The starting design is a 64-residue minibinder with three helices, all of which touch its target, the Activator of Hsp90 ATPase homologue 1/2-like C-terminal domain-containing protein. Every structure here is a prediction, and every verdict on binding is drawn from those predictions without any measurement.

Target sequence: MKDFKKYFIIPATPDEVYLALTTEITARLWTGDEASIDPVEGGEFSMWDGAIIGKFISLEPGKKIVQQWYFGEQEEPSIVTLKLHEHKKGTSLEVNHLHIPDEAFDDIAEGWTNPYMASLIEFYEED

Starting design: DPARVLIRFLRRLHREYGLDDATLSEAWAIYRRYFLENDPEVRRALERRRRFWRRIRDRYFRRR

This is the structural model for those sequences.
């Protein structure tokens, strides 16, 4: 298993980015696809019509989101920590994704950049 | 990126009109269906993003 860490600059405030990641209708808007979100500890989420599924482990509004992503049968749970910090251009969003299956690592790492964060950035970019 | 056309339109609805969540959800469903049925470039771009994630799930979590 491998760990992934990367920072992304999102042109929106930390509160806006937090709500985009935890609000069902907003997730549908920026992904352009089906999403379901129950934003409470233990609440489940689904994005891209069930292609990404998991649950929230902890929620700190405007600051930090911890999730487990379901990758089928795993010995160690895949844990995603999203930290939000103010940045002069909006938000510095830190992705820390632990326990990625070795064979999936390169694809997951690419997916964080595109289509995940590319979609979120496109949603907030000025015209 | 053709998916951007739909996403930017939906951003405008979200930010500029102050619609409640139920109304936004209805607008999202209507306009997404419209673009999927009538704009092949937007459809292909949205499907490519979904297929990217779906392929990861299918390839790395397949049961035997």
């Amino acid at each position: 298993m491998k760990d992934f860490k990367k920072y992304f600059i999102i042109p929106a405030t930390p509160d806006e980015v937090y709500l985009a990641l935890t609000t069902e209708i907003t997730a549908r808007l920026w992904t352009g696809d089906e999403a379901s979100i129950d934003p409470v500890e233990g609440g489940e989420f689904s994005m891209w019509d069930g292609a990404i599924i998991g649950k929230f482990i902890s929620l700190e509004p405007g600051k930090k989101i911890v999730q487990q992503w379901y990758f089928g049968e795993q010995e160690e749970p895949s844990i995603v920590t999203l930290k939000l910090h103010e940045h002069k251009k909006g938000t510095s969003l830190e992705v820390n994704h632990l326990h990625i299956p070795d064979e999936a690592f390169d694809d997951i790492a690419e997916g964080w950049t595109n289509p995940y964060m590319a979609s979120l950035i496109e949603f907030y970019e000025e015209d | 990126d053709p998916a951007r056309v739909l996403i930017r339109f939906l951003r405008r609805l979200h930010r500029e009109y102050g619609l409640d969540d139920a109304t936004l959800s209805e607008a999202w469903a209507i306009y997404r269906r419209y673009f999927l049925e009538n704009d092949p470039e937007v459809r292909r771009a949205l499907e490519r993003r979904r297929r990217f994630w779906r392929r990861i799930r299918d390839r790395y979590f397949r049961r035997r």

Binder helix 1 lies against target L29, F123 and the acidic tail, while helix 2 covers target I25 to E34. Helix 3 sets W53 among target W48, I52, W69, P115 and Y116, with arginines on either side reaching acidic target residues. All mutations are in the binder, and each mutant is made from, and compared with, the best design so far.

## Mutant 1

What do D21→E, W28→F and D58→E do together?

Result: The mutant is predicted to bind much worse. Binder W28 hydrogen-bonds to the backbone of target R28 and packs against R28, L29, D33 and E34. Phenylalanine has no ring NH to donate and here touches only target L29 and G32. The lengthened acids keep their roles, E21 on target I25 and E58 without steady contact.

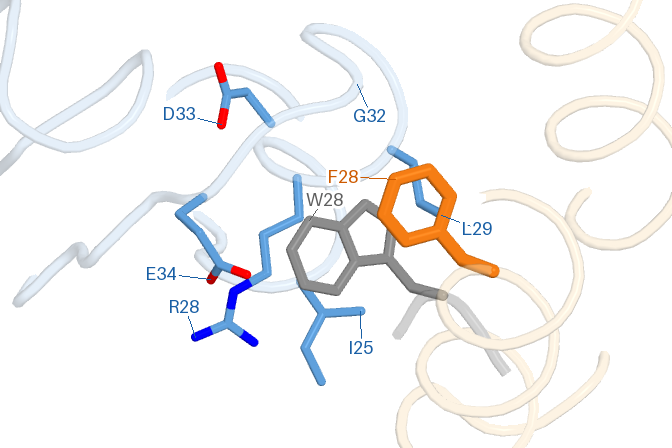
W28→F near target R28, L29 and G32, with the old side chain gray, the new one orange and target residues blue. In every panel, a dashed line is a polar contact in that particular model; the text counts only contacts that most of the models share.

## Mutant 2

How does the design take W28→L, I56→V and F61→Y?

Result: It comes out far behind in the prediction. Binder L28 keeps target R28 and L29 but loses the hydrogen bond and the reach to D33 and E34. The shorter V56 only grazes target D107 and I108. These losses may outweigh the wider packing of Y61, which adds target W69, Y70 and I108.

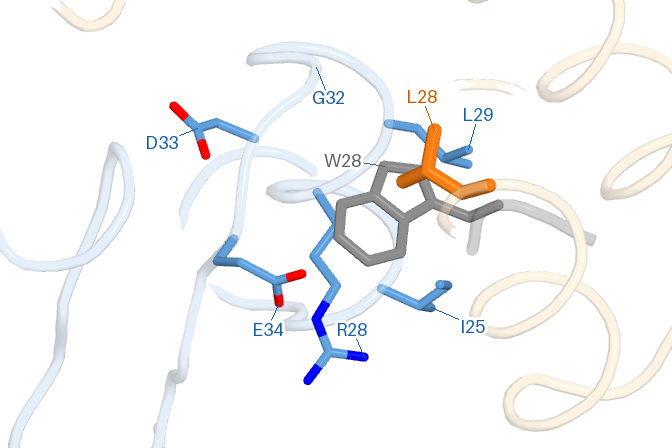
W28→L beside target R28, L29, D33 and E34.

## Mutant 3

What follows from R8→F, L46→I, F52→H and R57→S?

Result: The predicted effect is negative. Binder H52 keeps phenylalanine's packing and adds hydrogen bonds to the backbone of target D107 and G111, and I46 stays on target G32. However, removing the arginines costs a salt bridge to target D127 and a hydrogen bond to the backbone of target G50, a plausible source of the decline.

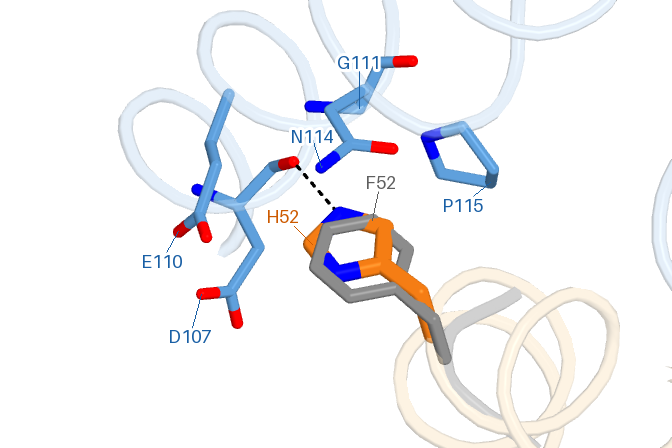
F52→H beside target D107, E110, G111 and P115.

## Mutant 4

Where do I7→W, R50→W, R54→Q and R63→H lead?

Result: Predicted binding is much weaker. Binder R50 forms salt bridges with target D33 and D49, and R54 with D49; their neutral replacements hardly reach these acids. W7 adds packing on target E122, apparently too little to compensate, and H63 has no stable partner.

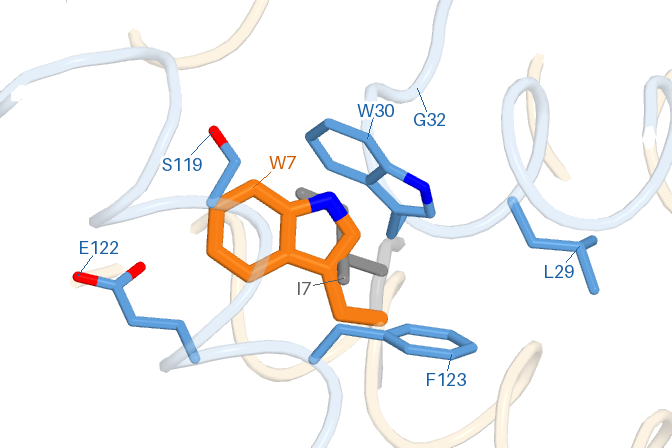
I7→W near target E122 and F123.

## Mutant 5

What happens with L10→F, D21→G and R49→Q?

Result: This mutant falls far behind in the prediction. Binder Q49 still hydrogen-bonds to target S119 and adds W48, but being uncharged it loses the salt bridge to E122. F10 stays on target L29, whereas G21, with no side chain, nearly lets go of target I25.

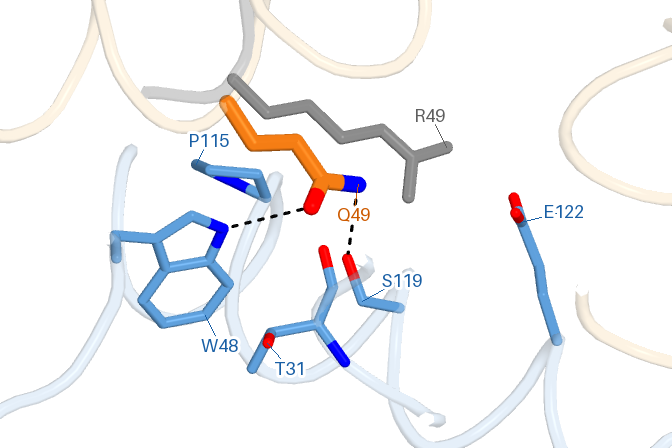
R49→Q among target W48, P115, S119 and E122.

## Mutant 6

What is the effect of R4→A, F52→H, R54→H and R63→E?

Result: Predicted binding is essentially unchanged, and the starting design stays in place. Salt bridges from binder R4 to target E125 and from R54 to target D49 disappear. In exchange, H52 hydrogen-bonds to the backbone of target D107 and G111, and H54 to that of target W48 and D49. Gains and losses may cancel.

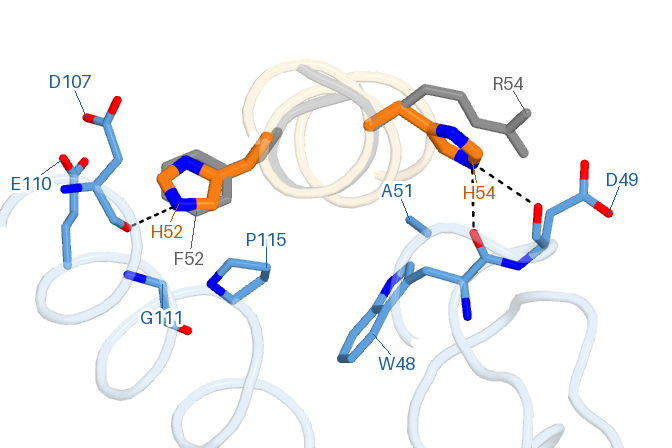
F52→H and R54→H near target W48, D49, D107 and G111.

## Mutant 7

How do I7→K, R11→S, L24→R and Y60→K fare?

Result: The design is predicted to bind worse. Binder S11 still bonds to the backbone of target F123 but is too short to reach Y124 and E125, and K7 only brushes F123. K60 gives up tyrosine's packing and hydrogen bonds around target E103 and D107. R24 adds contact with target L29, seemingly a poor trade.

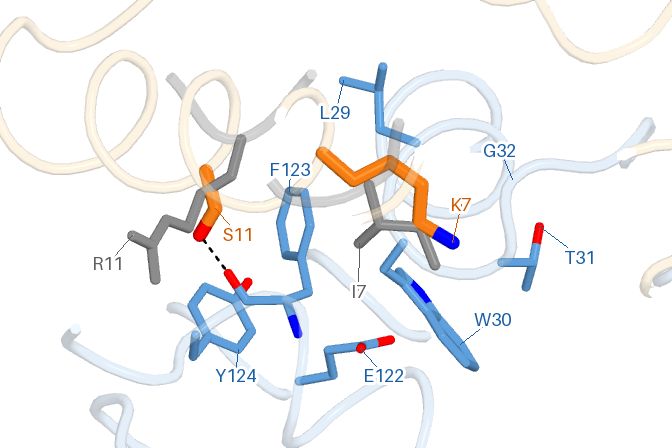
R11→S and I7→K near target L29, F123 and Y124.

## Mutant 8

What comes of F9→V, F52→H and R54→E?

Result: The mutant is predicted to bind better and becomes the best design so far, carrying all three mutations forward. Binder H52 again packs on target E110, G111 and P115 while its polar ring bonds to the backbone of D107 and G111. E54 loses the salt bridge to target D49, and position 9 has no steady target contact before or after. Histidine may help, but it also appears in mutants 3 and 6, so the gain belongs to the combination.

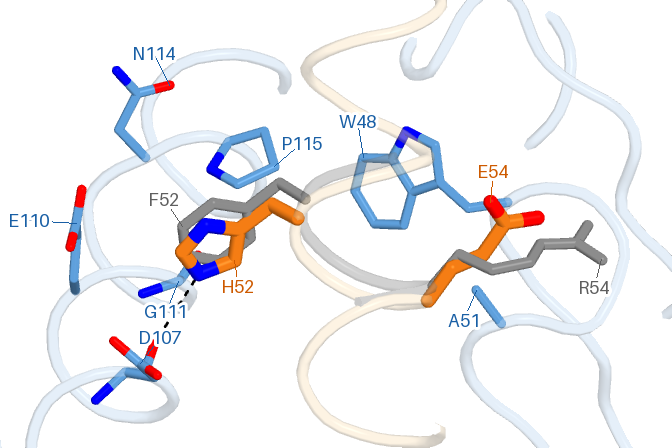
F52→H and R54→E near target A51, D107, G111 and P115.

## Mutant 9

What do R50→Q, I56→M and R63→Q bring?

Result: The predicted effect is strongly negative, and the binder cannot be placed reliably. Its new contacts are therefore unknown. Glutamine cannot reproduce the salt bridges of binder R50 to target D33 and D49, and methionine may fit poorly where I56 meets target F71, D107 and I108.

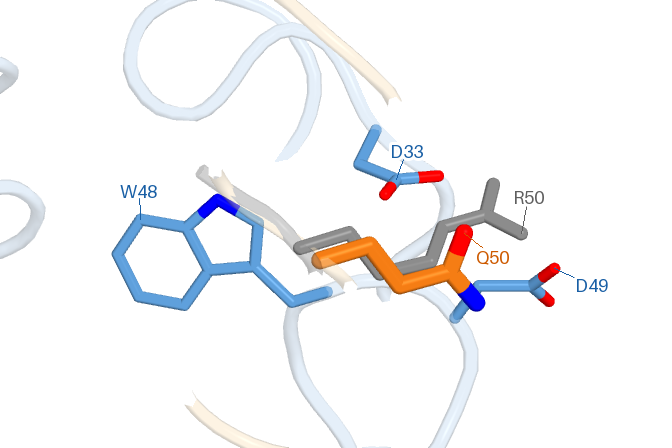
R50→Q with target D33, W48 and D49.

## Mutant 10

How does the interface respond to R8→Y, L24→F and L46→F?

Result: The mutant is predicted to bind much more weakly, and the binder shifts position. F24 adds target L29 and F46 settles on target G32, but Y8 loses arginine's salt bridge to target D127 and its backbone bonds to E122 and E125. Extra aromatic packing seems not to replace that polar attachment.

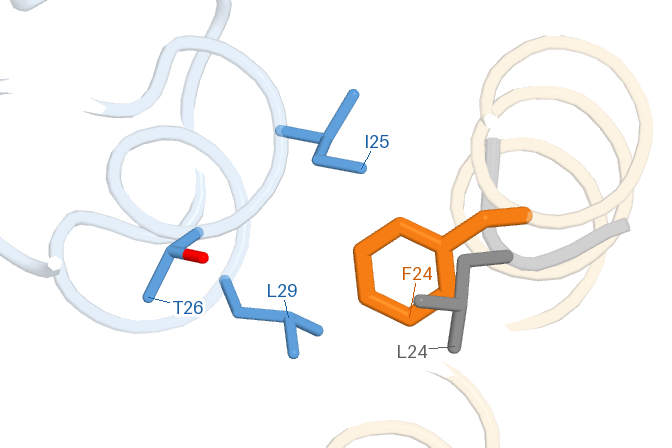
L24→F beside target I25, T26 and L29.

## Mutant 11

What if D21→I, R32→L, R49→M and R50→N are combined?

Result: The combination comes out far behind in the prediction. The three binder arginines had supplied salt bridges to target D33, D49 and E122. In a shifted pose, L32 skims target G32, M49 rests on T31, N50 bonds to W48 and I21 meets L29. Neutral side chains probably suit this acidic surface less well.

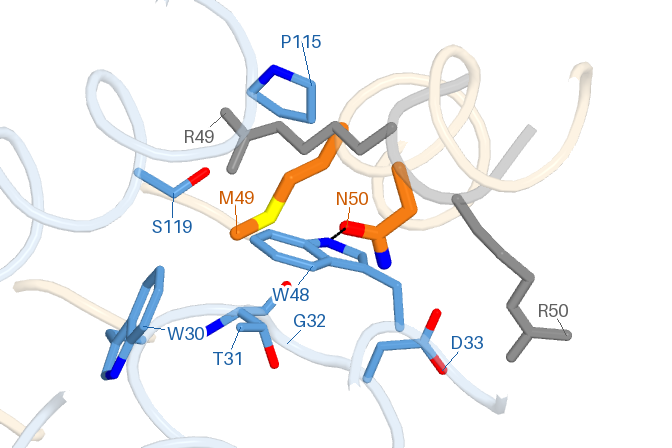
R50→N and R49→M near target T31, D33, W48 and S119.

## Mutant 12

What changes with L24→V, R32→A and R50→K?

Result: Predicted binding is far worse. Binder K50 preserves the salt bridges to target D33 and D49, so lost charge there is no explanation. A32, however, gives up both the backbone bond to target G32 and the salt bridge to D33, and V24 moves from target I25 to L29.

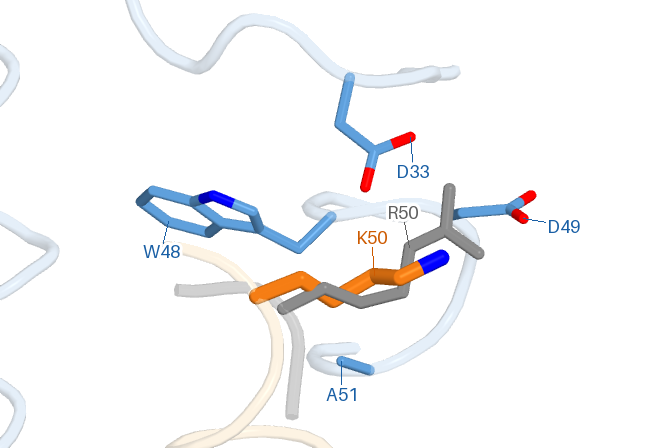
R50→K beside target D33, W48 and D49.

## Mutant 13

Where do D1→K, R15→P, R49→L and I56→L leave the design?

Result: It is predicted to bind much worse, with no trustworthy bound arrangement. Leucine cannot make the polar links of binder R49 to target S119 and E122. Proline removes the charge that R15 offers target E126 and may distort helix 1. Without a dependable structure, these remain inferences.

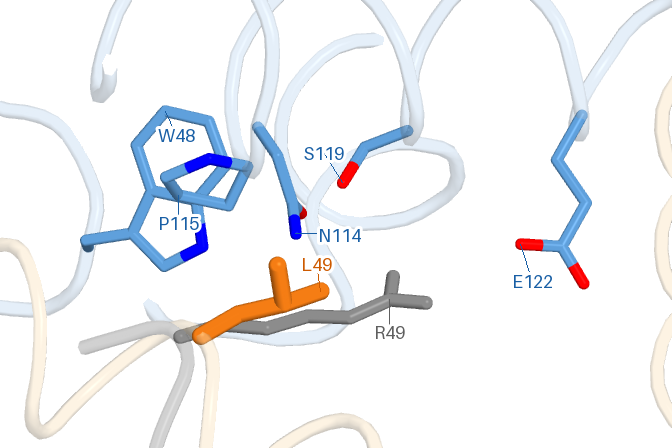
R49→L with target P115, S119 and E122.

## Mutant 14

What do H14→F, S25→A, R33→D and H52→F add up to?

Result: The predicted effect is large and negative. Restoring binder F52 keeps the packing but removes the backbone bonds to target D107 and G111. F14 also loses histidine's contact with target L29 and F123, so the reversal is not tested alone. A25 packs on target I25 and L29, while binder position 33 stays off the interface.

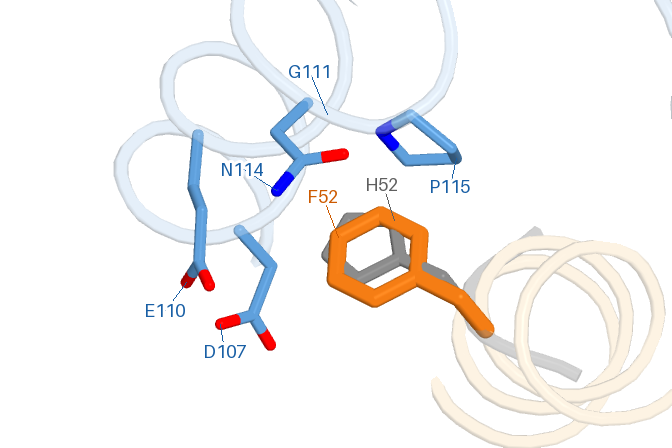
H52→F beside target D107, E110, G111 and P115.

## Mutant 15

How do R8→P, R15→K, D21→P and R32→N play out?

Result: The mutant trails far behind in the prediction. Salt bridges from binder R8, R15 and R32 to target D127, E126 and D33, respectively, all vanish, even though K15 stays positive. Both prolines fall in helices, where their missing backbone NH may add strain.

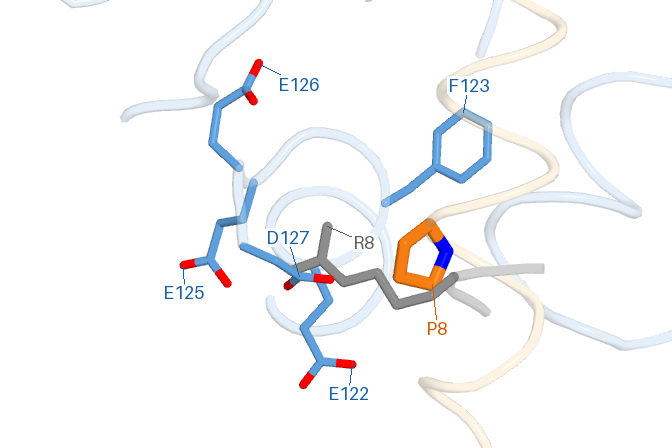
R8→P near target E122, E125 and D127.

## Mutant 16

What is the outcome of R8→N, D21→S and W53→Y?

Result: The design is predicted to bind far more weakly. Binder Y53 keeps most of tryptophan's neighbors and bonds to the backbone of target G111, but no longer reaches W69, suggesting a less well filled pocket. N8 offers target D127 only a hydrogen bond in place of a salt bridge. Position 21 stays marginal.

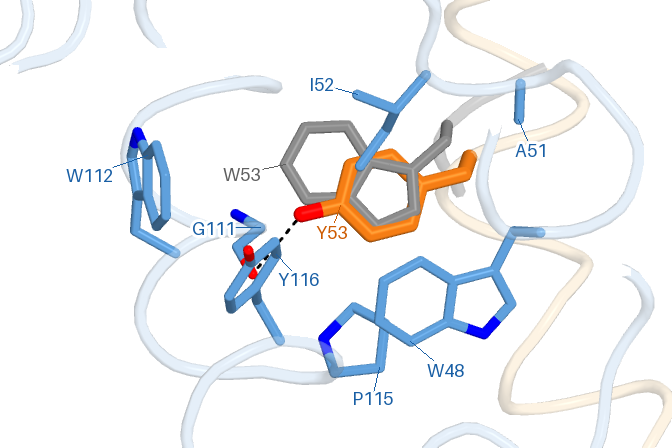
W53→Y among target W48, I52, G111, P115 and Y116.

## Mutant 17

What results from D21→M, I56→L, R59→D and R63→M?

Result: Predicted binding is much worse, and the model gives no convincing placement. Of the replaced residues, only binder I56 packs firmly, against target F71, D107 and I108. Leucine's different branching may disturb that fit, and D59 could repel target D107, though neither idea can be confirmed here.

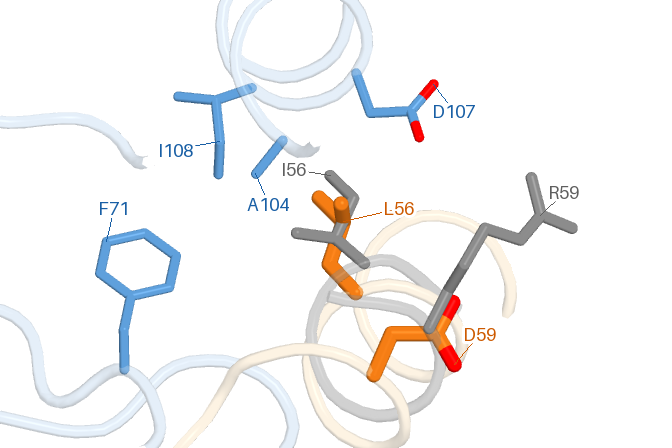
I56→L and R59→D with target F71, D107 and I108.

## Mutant 18

What happens with V5→P, S25→A, W28→F and Y34→W?

Result: The mutant comes out ahead in the prediction, and all four mutations are kept. Binder F28 loses tryptophan's hydrogen bond but packs on target R28, L29, G32 and D33, more broadly than in mutant 1. A25 only grazes the target, P5 and W34 make no steady contact, and binder R4 gains a salt bridge to target E122. Since W28→F and S25→A each also appear in a much weaker predicted binder, context matters, and the contacts do not clearly explain the gain.

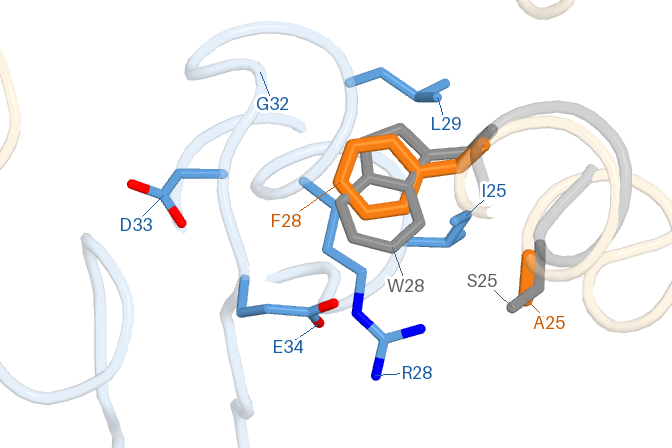
W28→F and S25→A near target I25, R28, L29, G32 and D33.

## The final design

Mutant 18 is the best overall and is predicted to bind far better than the start, with a confidently modelled interface. It carries V5→P, F9→V, S25→A, W28→F, Y34→W, F52→H and R54→E.

Final design: DPARPLIRVLRRLHREYGLDDATLAEAFAIYRRWFLENDPEVRRALERRRRHWERIRDRYFRRR

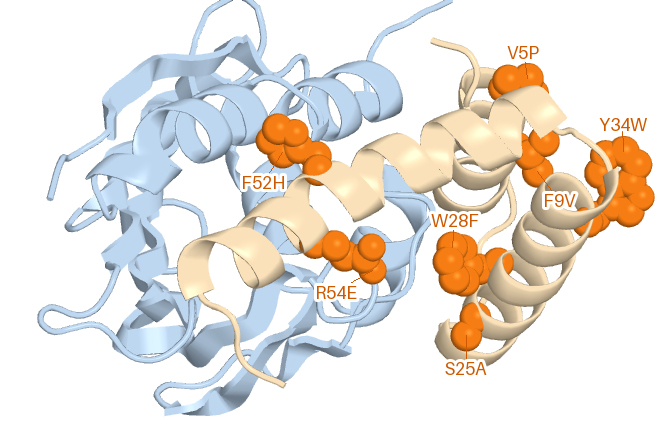
The final complex, with the target pale blue, the binder pale orange and side chains that differ from the start as orange spheres.

## What this target wants

Because mutations always come in groups, these preferences are inferred from patterns. On binder helix 3, the predictions favor tryptophan at 53 to fill the pocket by target W48 and W69, isoleucine at 56 against target I108, and aromatic rings at 60 and 61. At 52 they lean toward histidine, which both packs and bonds to the target backbone.

Around that core, they favor arginines at binder positions 8, 11, 32, 49 and 50, facing target D33, D49 and the acidic tail. They also favor keeping binder I7, L10, H14 and L24 against target I25, L29 and F123, with an aromatic ring at 28. Positive charge is not needed everywhere, since binder position 54 accepts glutamate.

The predictions argue against neutralizing those five arginines, reshaping binder I56, shrinking W53, or trading polar links for extra bulk. Every mutant that replaces binder D21 also ranks far behind, though its light contact with target I25 does not explain why.